# Editing a nanobody against a Myxococcales glutaredoxin

This site on a glutaredoxin from Myxococcales posed a mixed chemical problem. Aromatic and aliphatic side chains lay among acidic, basic and amide groups, so a binder had to cover nonpolar surface without leaving polar atoms stranded away from water. All structures and outcomes described here were computed, and none was backed by experiment.

Target sequence: MSASIVVYRTRFCPYCIRANFLLKGKGVPFEEIDVSGDLERRAWLREATGQHTVPQIFINDRSIGGYSELSALDRSGQLDRLLAEEPQR

Starting nanobody: QVQLVESGGGMVQPGGSLRLSCAASGFTFSYYDMSWVRRAPGKGPEWVSTINWDGNRTSYAESVEGRFTISRDNAKNTLYLQMNSLKPEDTALYYCAKNNARRPPTERGYWGQGTQVTVSS

Backbone model:
Amino acid sequence: MSASIVVYRTRFCPYCIRANFLLKGKGVPFEEIDVSGDLERRAWLREATGQHTVPQIFINDRSIGGYSELSALDRSGQLDRLLAEEPQR
Amino acid sequence: QVQLVESGGGMVQPGGSLRLSCAASGFTFSYYDMSWVRRAPGKGPEWVSTINWDGNRTSYAESVEGRFTISRDNAKNTLYLQMNSLKPEDTALYYCAKNNARRPPTERGYWGQGTQVTVSS
């Protein structure tokens, strides 16, 4: 029923906090993975996303990007549509 | 079932070019991020390149940046890798892979059977 959402973050990250509040405001469950000090996972995130920053948000196994990308999708109404999709097999 | 069929490999001299293709079926190709991974003889998998679902973000391993270009054609369910300025070190079996949010593309997930690229000096 709900989208699969994973957010990679660090502990003291203002944009990660903003992403959290945005997603909480949508009333959907999501998972946060703390990669503070985890150089191996951060290197993998670059491979998966092409970006070196946090937050990195995945919805239904697709890389959305960071907070700027998430916020843009929300403003355009596209985020609500993505959140309504069930995970693809 | 997910199917990925790589093609376009072959033997080429150093400095040459090849274009690899990956035909996808059994899933909604345009929905997912995709990667190329390679395995040199006797070595473990090495990530090569990733392209996101709509094609607007790409990334490359340092060893291939500037020489390889990943692209996709979502209407044809096909992933591509243009390989230029090939070196003997690029000799490997090349696989395409469907990405996910939790596992690196070098982890044994669902890959195709691969296409061999051999660069002989």
């Amino acid at each position: 029923m709900s989208a699969s959402i994973v957010v990679y973050r660090t502990r003291f990250c203002p944009y990660c906090i903003r992403a959290n509040f945005l997603l909480k405001g949508k009333g959907v469950p999501f998972e946060e993975i703390d990669v503070s000090g985890d150089l191996e996972r951060r290197a993998w995130l670059r491979e998966a996303t092409g970006q070196h920053t946090v937050p990195q948000i995945f919805i239904n196994d697709r890389s959305i990007g960071g907070y700027s990308e998430l916020s843009a999708l929300d403003r355009s109404g596209q985020l609500d549509r993505l959140l309504a999709e069930e995970p693809q097999r | 079932q997910v199917q990925l069929v790589e093609s376009g490999g072959g033997m080429v001299q150093p400095g040459g070019s090849l274009r690899l293709s990956c035909a996808a079926s059994g899933f909604t190709f345009s929905y997912y991020d995709m990667s190329w991974v390679r395995r040199a003889p006797g070595k473990g998998p090495e990530w090569v390149s990733t392209i996101n679902w709509d094609g607007n973000r790409t990334s490359y391993a340092e060893s291939v940046e500037g020489r390889f270009t990943i692209s996709r054609d979502n209407a044809k369910n096909t992933l591509y890798l243009q390989m230029n300025s090939l070196k003997p070190e690029d000799t490997a079996l090349y696989y395409c892979a469907k990405n996910n949010a939790r596992r690196p593309p070098t982890e044994r997930g669902y890959w195709g059977q691969g296409t061999q690229v051999t660069v002989s000096s």

Residues are numbered sequentially along each chain, not by an antibody scheme, and belong to the binder unless marked as the target's. Each step was compared with the parent sequence, meaning the best design up to that point.

Step 1. The edits were tyrosine 32 to histidine in CDR1 and arginine 57 to serine in CDR2. Tyr32 had rested on target Gln88 and hydrogen-bonded to its backbone, while Arg57 had hydrogen-bonded to target Thr49 and Ser63. Our calculations indicated that the pair was roughly neutral toward complex formation, and neither edit was kept. His32 only grazed target Gln88 and Arg89, and Ser57 scarcely reached target Thr49. The contacts did not explain why losing those bonds cost so little.

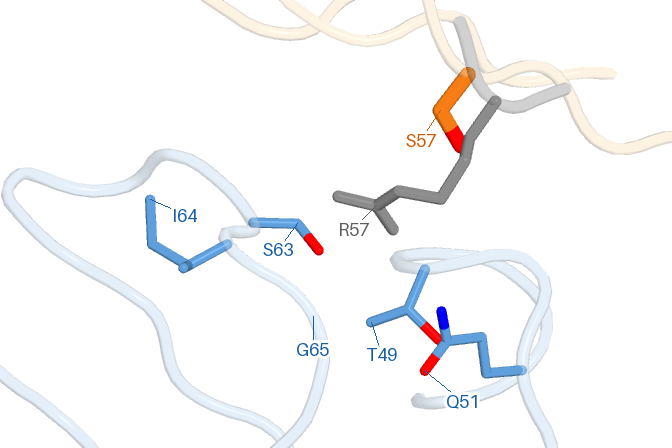
Arginine 57 to serine near target Thr49, Ser63 and Ile64, with the old side chain gray, the new one orange and target residues blue. Here and below, any dashes link polar atoms that lie close in one sampled model; the discussion ignores those that don't recur across predictions.

Step 2. In CDR3, asparagine 99 to aspartate was combined with alanine 101 to glycine. Asn99 had brushed target Ala48 and Asp61. Ala101 had nestled against target Val6, Phe58 and Asp61, its backbone hydrogen-bonding to target Tyr8 and Asp61. The combination was predicted to be highly unfavorable for binding and was dropped. No reliable placement on the target emerged. A new negative charge near target Asp61 may have contributed, but the edits were not separated.

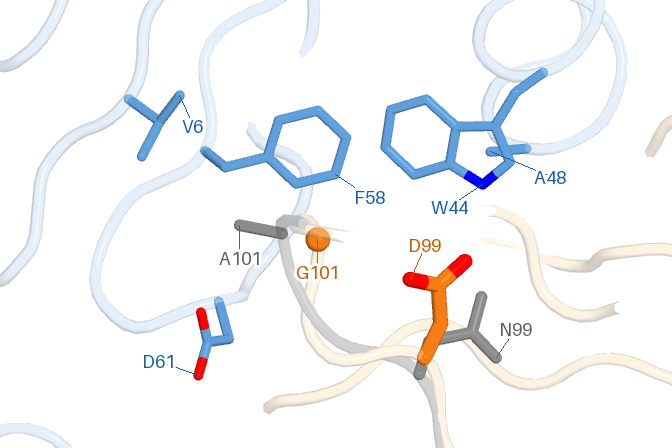
Asparagine 99 to aspartate and alanine 101 to glycine, with target Val6, Ala48, Phe58 and Asp61.

Step 3. Alanine 101 to threonine came with proline 105 to glycine. Ala101 had sat against target Val6, Phe58 and Asp61, and Pro105 had skimmed target Trp44 and Glu47. The variant showed a large loss of predicted affinity and was discarded. Its bound position was uncertain, so crowding by the branched threonine and a floppier loop without proline remained only guesses.

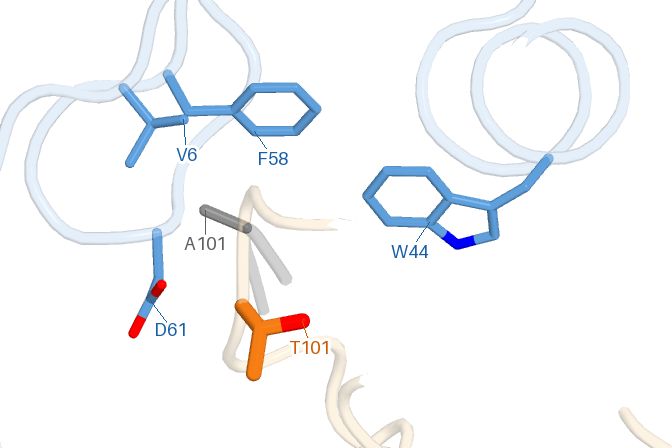
Alanine 101 to threonine, overlaid on the earlier design's pose, with target Val6, Trp44, Phe58 and Asp61.

Step 4. The edits were tyrosine 31 to tryptophan and asparagine 100 to tyrosine. Tyr31 had hydrogen-bonded to target Asn60 and touched target Arg62 and Gln88, while Asn100 had leaned on target Asp61. Here the edits kept predicted binding about steady, and the parent sequence stood. Trp31 additionally reached target Glu85 and Pro87, Tyr100 stayed on target Asp61, and Thr28 met target Gln88. Extra contact alone was apparently not enough.

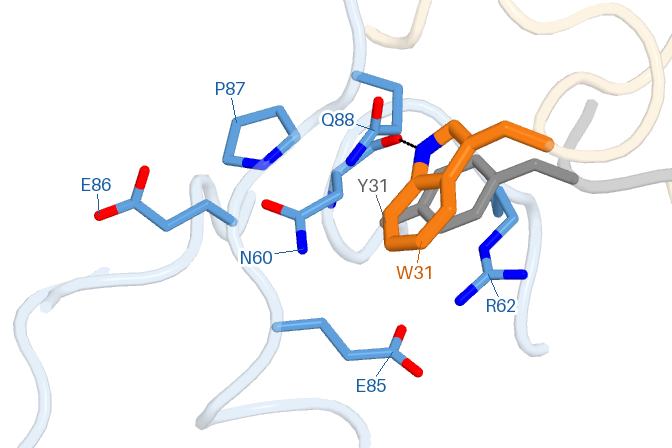
Tyrosine 31 to tryptophan, with target Asn60, Arg62, Glu85, Pro87 and Gln88.

Step 5. Tyrosine 32 to histidine was made alone, replacing the ring that had lain against target Gln88 and bonded to its backbone. When it was introduced, the modelled complex was tighter, and the variant became the parent sequence. His32 made only glancing contact with target Gln88 and Arg89, which did not account for the gain. Comparison with step 1 suggested that serine at 57 had cancelled this benefit, probably by giving up the arginine's hydrogen bonds.

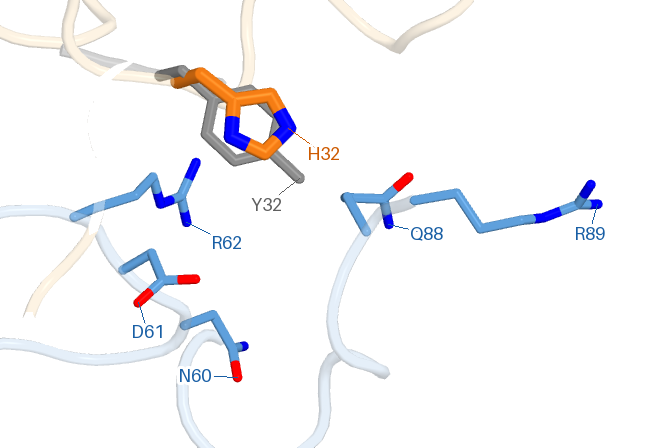
Tyrosine 32 to histidine, with target Asn60, Gln88 and Arg89.

Step 6. Phenylalanine 27 to proline was paired with alanine 101 to glycine. Phe27 had just reached target Arg89, and Ala101 had touched target Phe58 and Asp61. Predicted affinity went up, and both edits were carried forward. Pro27 had no consistent target contact, while Gly101 lost the side-chain packing but kept its backbone bonds to target Tyr8 and Asp61. Proline may have helped shape CDR1, although neither edit could be credited alone.

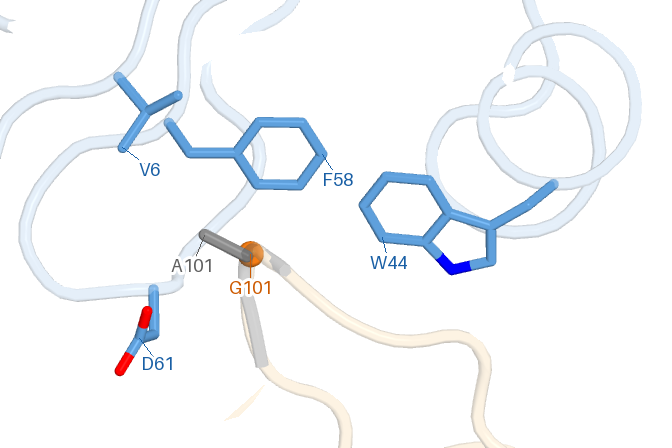
Alanine 101 to glycine, with target Val6, Trp44, Phe58 and Asp61.

Step 7. The single edit was glycine 101 to tyrosine, where only the backbone had engaged target Tyr8 and Asp61. Our calculations indicated that it strongly disfavored complex formation, and it was rejected. Tyr101 spread over target Trp44, Ala48, Phe58, Asp61, Arg62 and Ser63 but lost its backbone bond to target Asp61. Tyr31 gained a backbone bond to target Arg62, whereas Thr50 lost its bond to target Glu47 and Asn100 left target Asp61. The ring was probably too bulky to fit without shifting its neighbors.

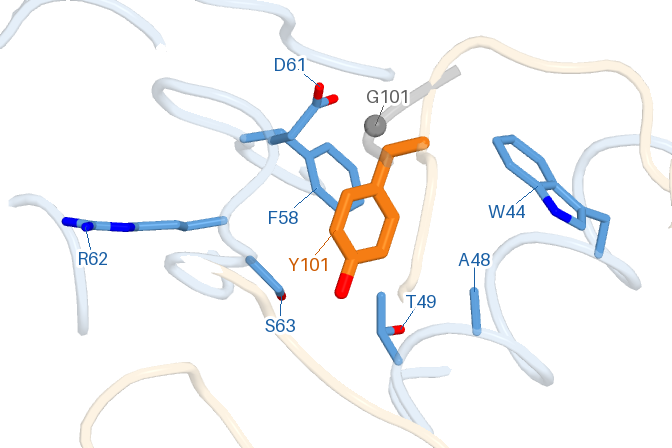
Glycine 101 to tyrosine, with target Trp44, Ala48, Phe58, Asp61, Arg62 and Ser63.

Step 8. Glycine 101 to alanine came with arginine 103 to valine. Gly101 had offered its backbone to target Tyr8 and Asp61, and Arg103 had grazed target Trp44. The pair was predicted to be favorable for binding and entered the parent sequence. Ala101 kept the backbone bonds and again fitted against target Val6, Phe58 and Asp61. Val103 hardly touched target Trp44, and Thr50 lost its bond to target Glu47. A methyl group plausibly suited this small nonpolar patch, though valine may also have helped by restraining the loop.

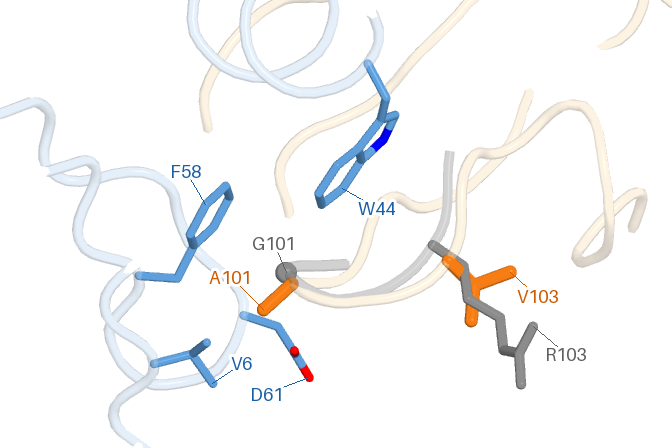
Glycine 101 to alanine and arginine 103 to valine, with target Val6, Trp44, Phe58 and Asp61.

Step 9. Threonine 50 to proline altered a CDR2 residue that had rested on target Ala48. The variant suffered a large loss of predicted affinity, so threonine stayed. Pro50 still met target Ala48, but Arg57 lost its bonds to the target backbone at Thr49 and Ile64, as did Ser59 at target Glu47. Proline, being rigid and lacking an amide hydrogen, likely distorted the segment that positioned these side chains.

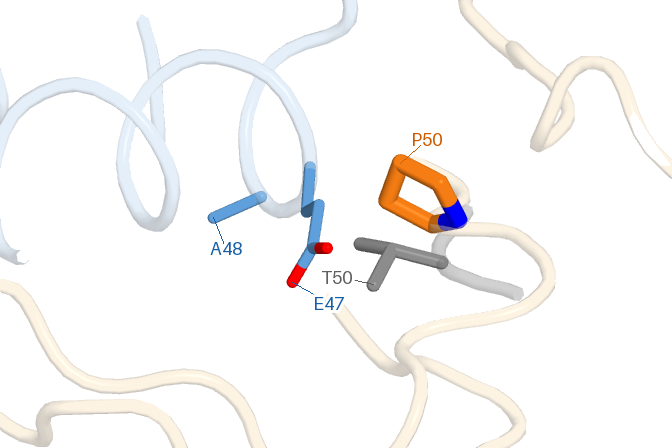
Threonine 50 to proline, with target Glu47 and Ala48.

Step 10. The edits were threonine 28 to glutamate and tyrosine 31 to glutamate. Both old residues had touched target Gln88, and Thr28 had also bonded to the backbone of target Arg89. Here the edits lowered predicted binding and were not kept. Glu28 retained only the contact with target Gln88, and the binder's Glu31 merely brushed target Arg62 and Gln88. His32 lost the hold it had by then acquired on target Arg89. Two acids may have unsettled CDR1 despite the nearby target arginines.

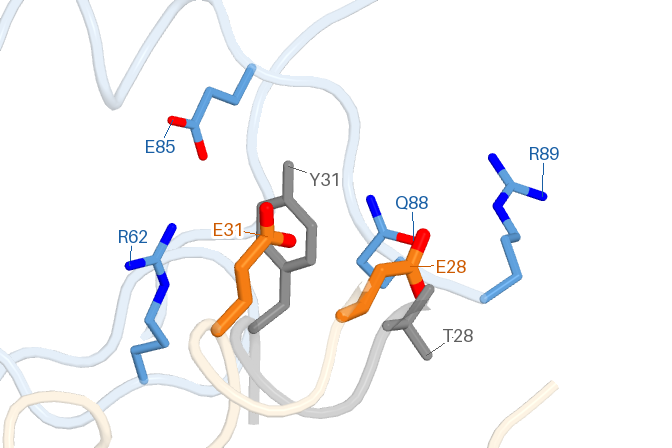
Threonine 28 to glutamate and tyrosine 31 to glutamate, with target Arg62, Glu85, Gln88 and Arg89.

Step 11. Asparagine 99 to alanine replaced a side chain in faint contact with target Asp61. With this edit the modelled complex was weaker, and the parent sequence was retained. Ala99 was similarly peripheral, yet His32, Thr50 and Asn100 lost their packing against target Arg89, Ala48 and Asp61, respectively. Asn99 therefore seemed to support the binding loops indirectly.

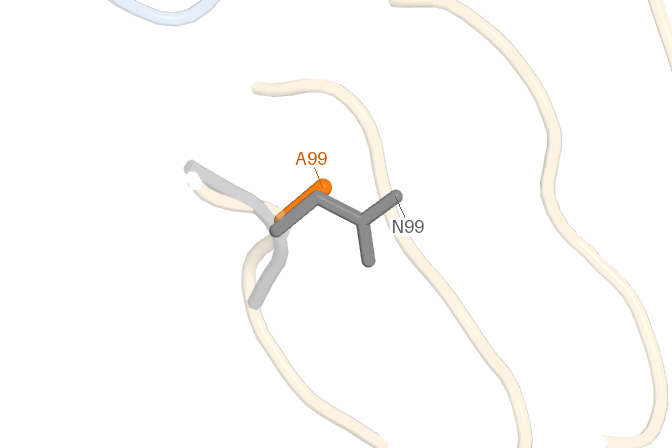
Asparagine 99 to alanine, with no target residue near enough to be drawn.

Step 12. Histidine 32 to tyrosine was combined with alanine 101 to glycine. His32 had lain against target Gln88 and Arg89 and bonded to the latter's backbone, while Ala101 had met target Val6, Phe58 and Asp61. Predicted affinity went down sharply, and both edits were dropped. Tyr32 found no lasting contact, Thr28 lost its bond to target Arg89, and Gly101 kept only its bond to target Tyr8. Two separate parts of the interface appeared to loosen together.

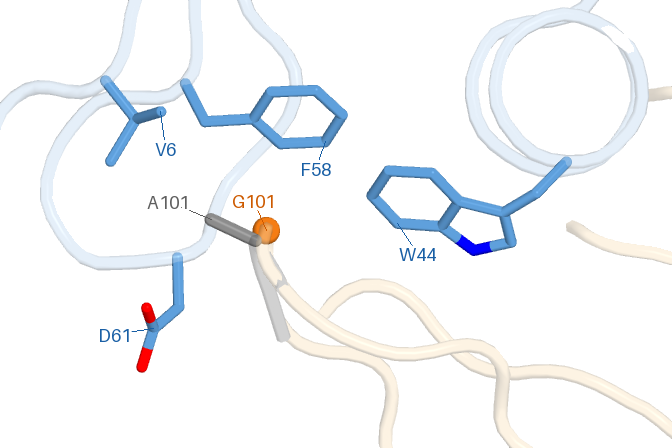
Alanine 101 to glycine, beside target Val6, Trp44, Phe58 and Asp61.

Step 13. The edits were tryptophan 53 to tyrosine and proline 104 to valine, at residues that had covered target Arg62 and Trp44, respectively. Our calculations indicated that the pair strongly disfavored complex formation, and it was set aside. Both replacements kept their partners, but His32 no longer lay against target Arg89, Asn100 left target Asp61, and Arg57 lost its bond to target Thr49. The broad indole, the rigid proline or both may have helped seat the whole binder.

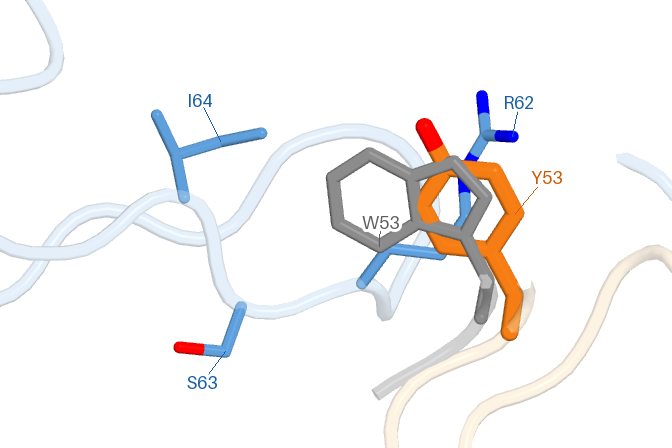
Tryptophan 53 to tyrosine, with target Arg62, Ser63 and Ile64.

Step 14. Alanine 101 to glycine accompanied arginine 102 to tryptophan. Ala101 had contacted target Val6, Phe58 and Asp61, and Arg102 had formed a salt bridge with target Glu31. The combination was predicted to be very unfavorable for binding and was not adopted. Trp102 lay against target Tyr8 and Trp44, Gly101 kept only a backbone bond with target Asp61, and Thr50 regained its bond to target Glu47. Aromatic contact seemingly could not replace the lost charge pair and methyl packing.

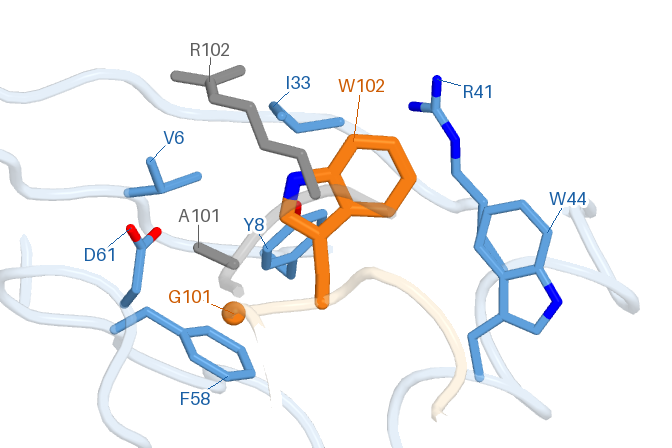
Alanine 101 to glycine and arginine 102 to tryptophan, with target Val6, Tyr8, Trp44, Phe58 and Asp61.

Step 15. Histidine 32 to tyrosine came with arginine 102 to leucine. His32 had held target Gln88 and Arg89, and Arg102 had paired with target Glu31. The result was a large loss of predicted affinity, leaving the parent sequence unchanged. Tyr32 only skimmed the histidine's partners, Thr28 lost its bond to target Arg89, and Leu102 touched target Val6. The missing salt bridge was again a plausible cause, although step 5 suggested that tyrosine at 32 carried its own cost.

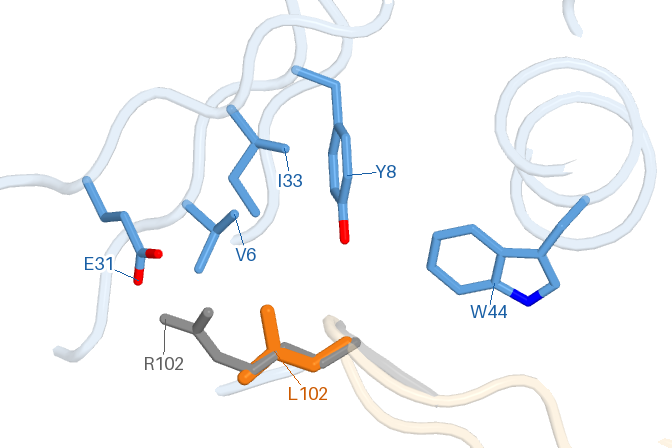
Arginine 102 to leucine, with target Val6, Tyr8, Glu31 and Trp44.

Step 16. Alanine 101 to glycine was paired with valine 103 to leucine. Ala101 had fitted against target Val6, Phe58 and Asp61, and Val103 had grazed target Trp44. Here the edits lowered predicted binding and were discarded. Gly101 kept only its backbone bond to target Tyr8, and His32 lost its packing against target Arg89. New bonds from the Leu103 backbone to target Trp44 and from Thr50 to target Glu47 apparently did not compensate.

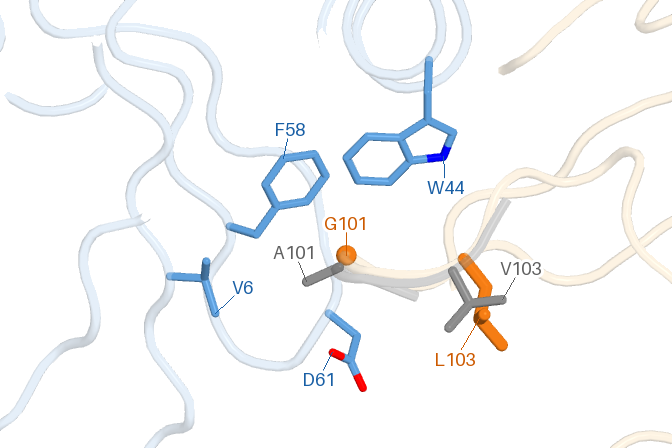
Alanine 101 to glycine and valine 103 to leucine, with target Val6, Trp44, Phe58 and Asp61.

The best design came from step 8 and differed from the start by phenylalanine 27 to proline, tyrosine 32 to histidine and arginine 103 to valine. It was predicted to bind far better than the starting nanobody, with moderate confidence in the modelled interface.

Final sequence: QVQLVESGGGMVQPGGSLRLSCAASGPTFSYHDMSWVRRAPGKGPEWVSTINWDGNRTSYAESVEGRFTISRDNAKNTLYLQMNSLKPEDTALYYCAKNNARVPPTERGYWGQGTQVTVSS

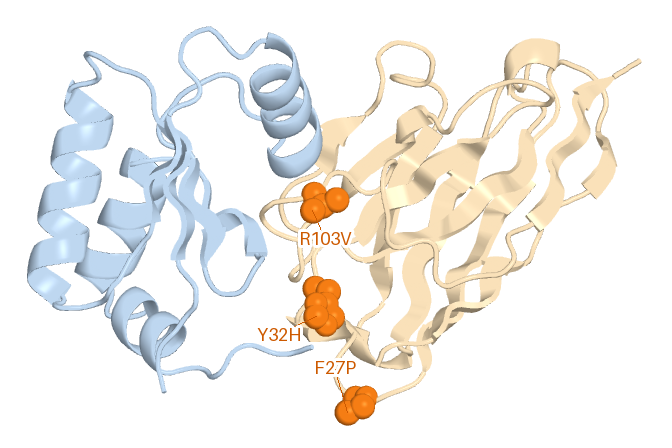
The final complex, with the target pale blue, the binder pale orange and side chains that differ from the start as orange spheres.

In CDR3, the predictions favored a small residue at 101, with its backbone bonded to target Tyr8 and Asp61. Alanine also covered target Val6 and Phe58, while glycine appeared in one improved design and was never compared with alanine in isolation. Beside it, the favored design had a positive Arg102 for target Glu31, Pro104 against target Trp44 and a supporting Asn99. In CDR2, it had the long hydrogen-bond donor Arg57 reaching the target backbone and the broad ring of Trp53 on target Arg62. In CDR1, histidine was preferred to tyrosine at 32, where it joined Thr28 in holding the target's terminal Gln88 and Arg89. Pro27 and Val103 came with predicted gains but made little direct contact.

The predictions argued against tyrosine at 101, proline at 50 and alanine at 99. On the weaker evidence of paired edits, they also disfavored threonine at 101, acids at 28, 31 and 99, and hydrophobic replacements for Arg102.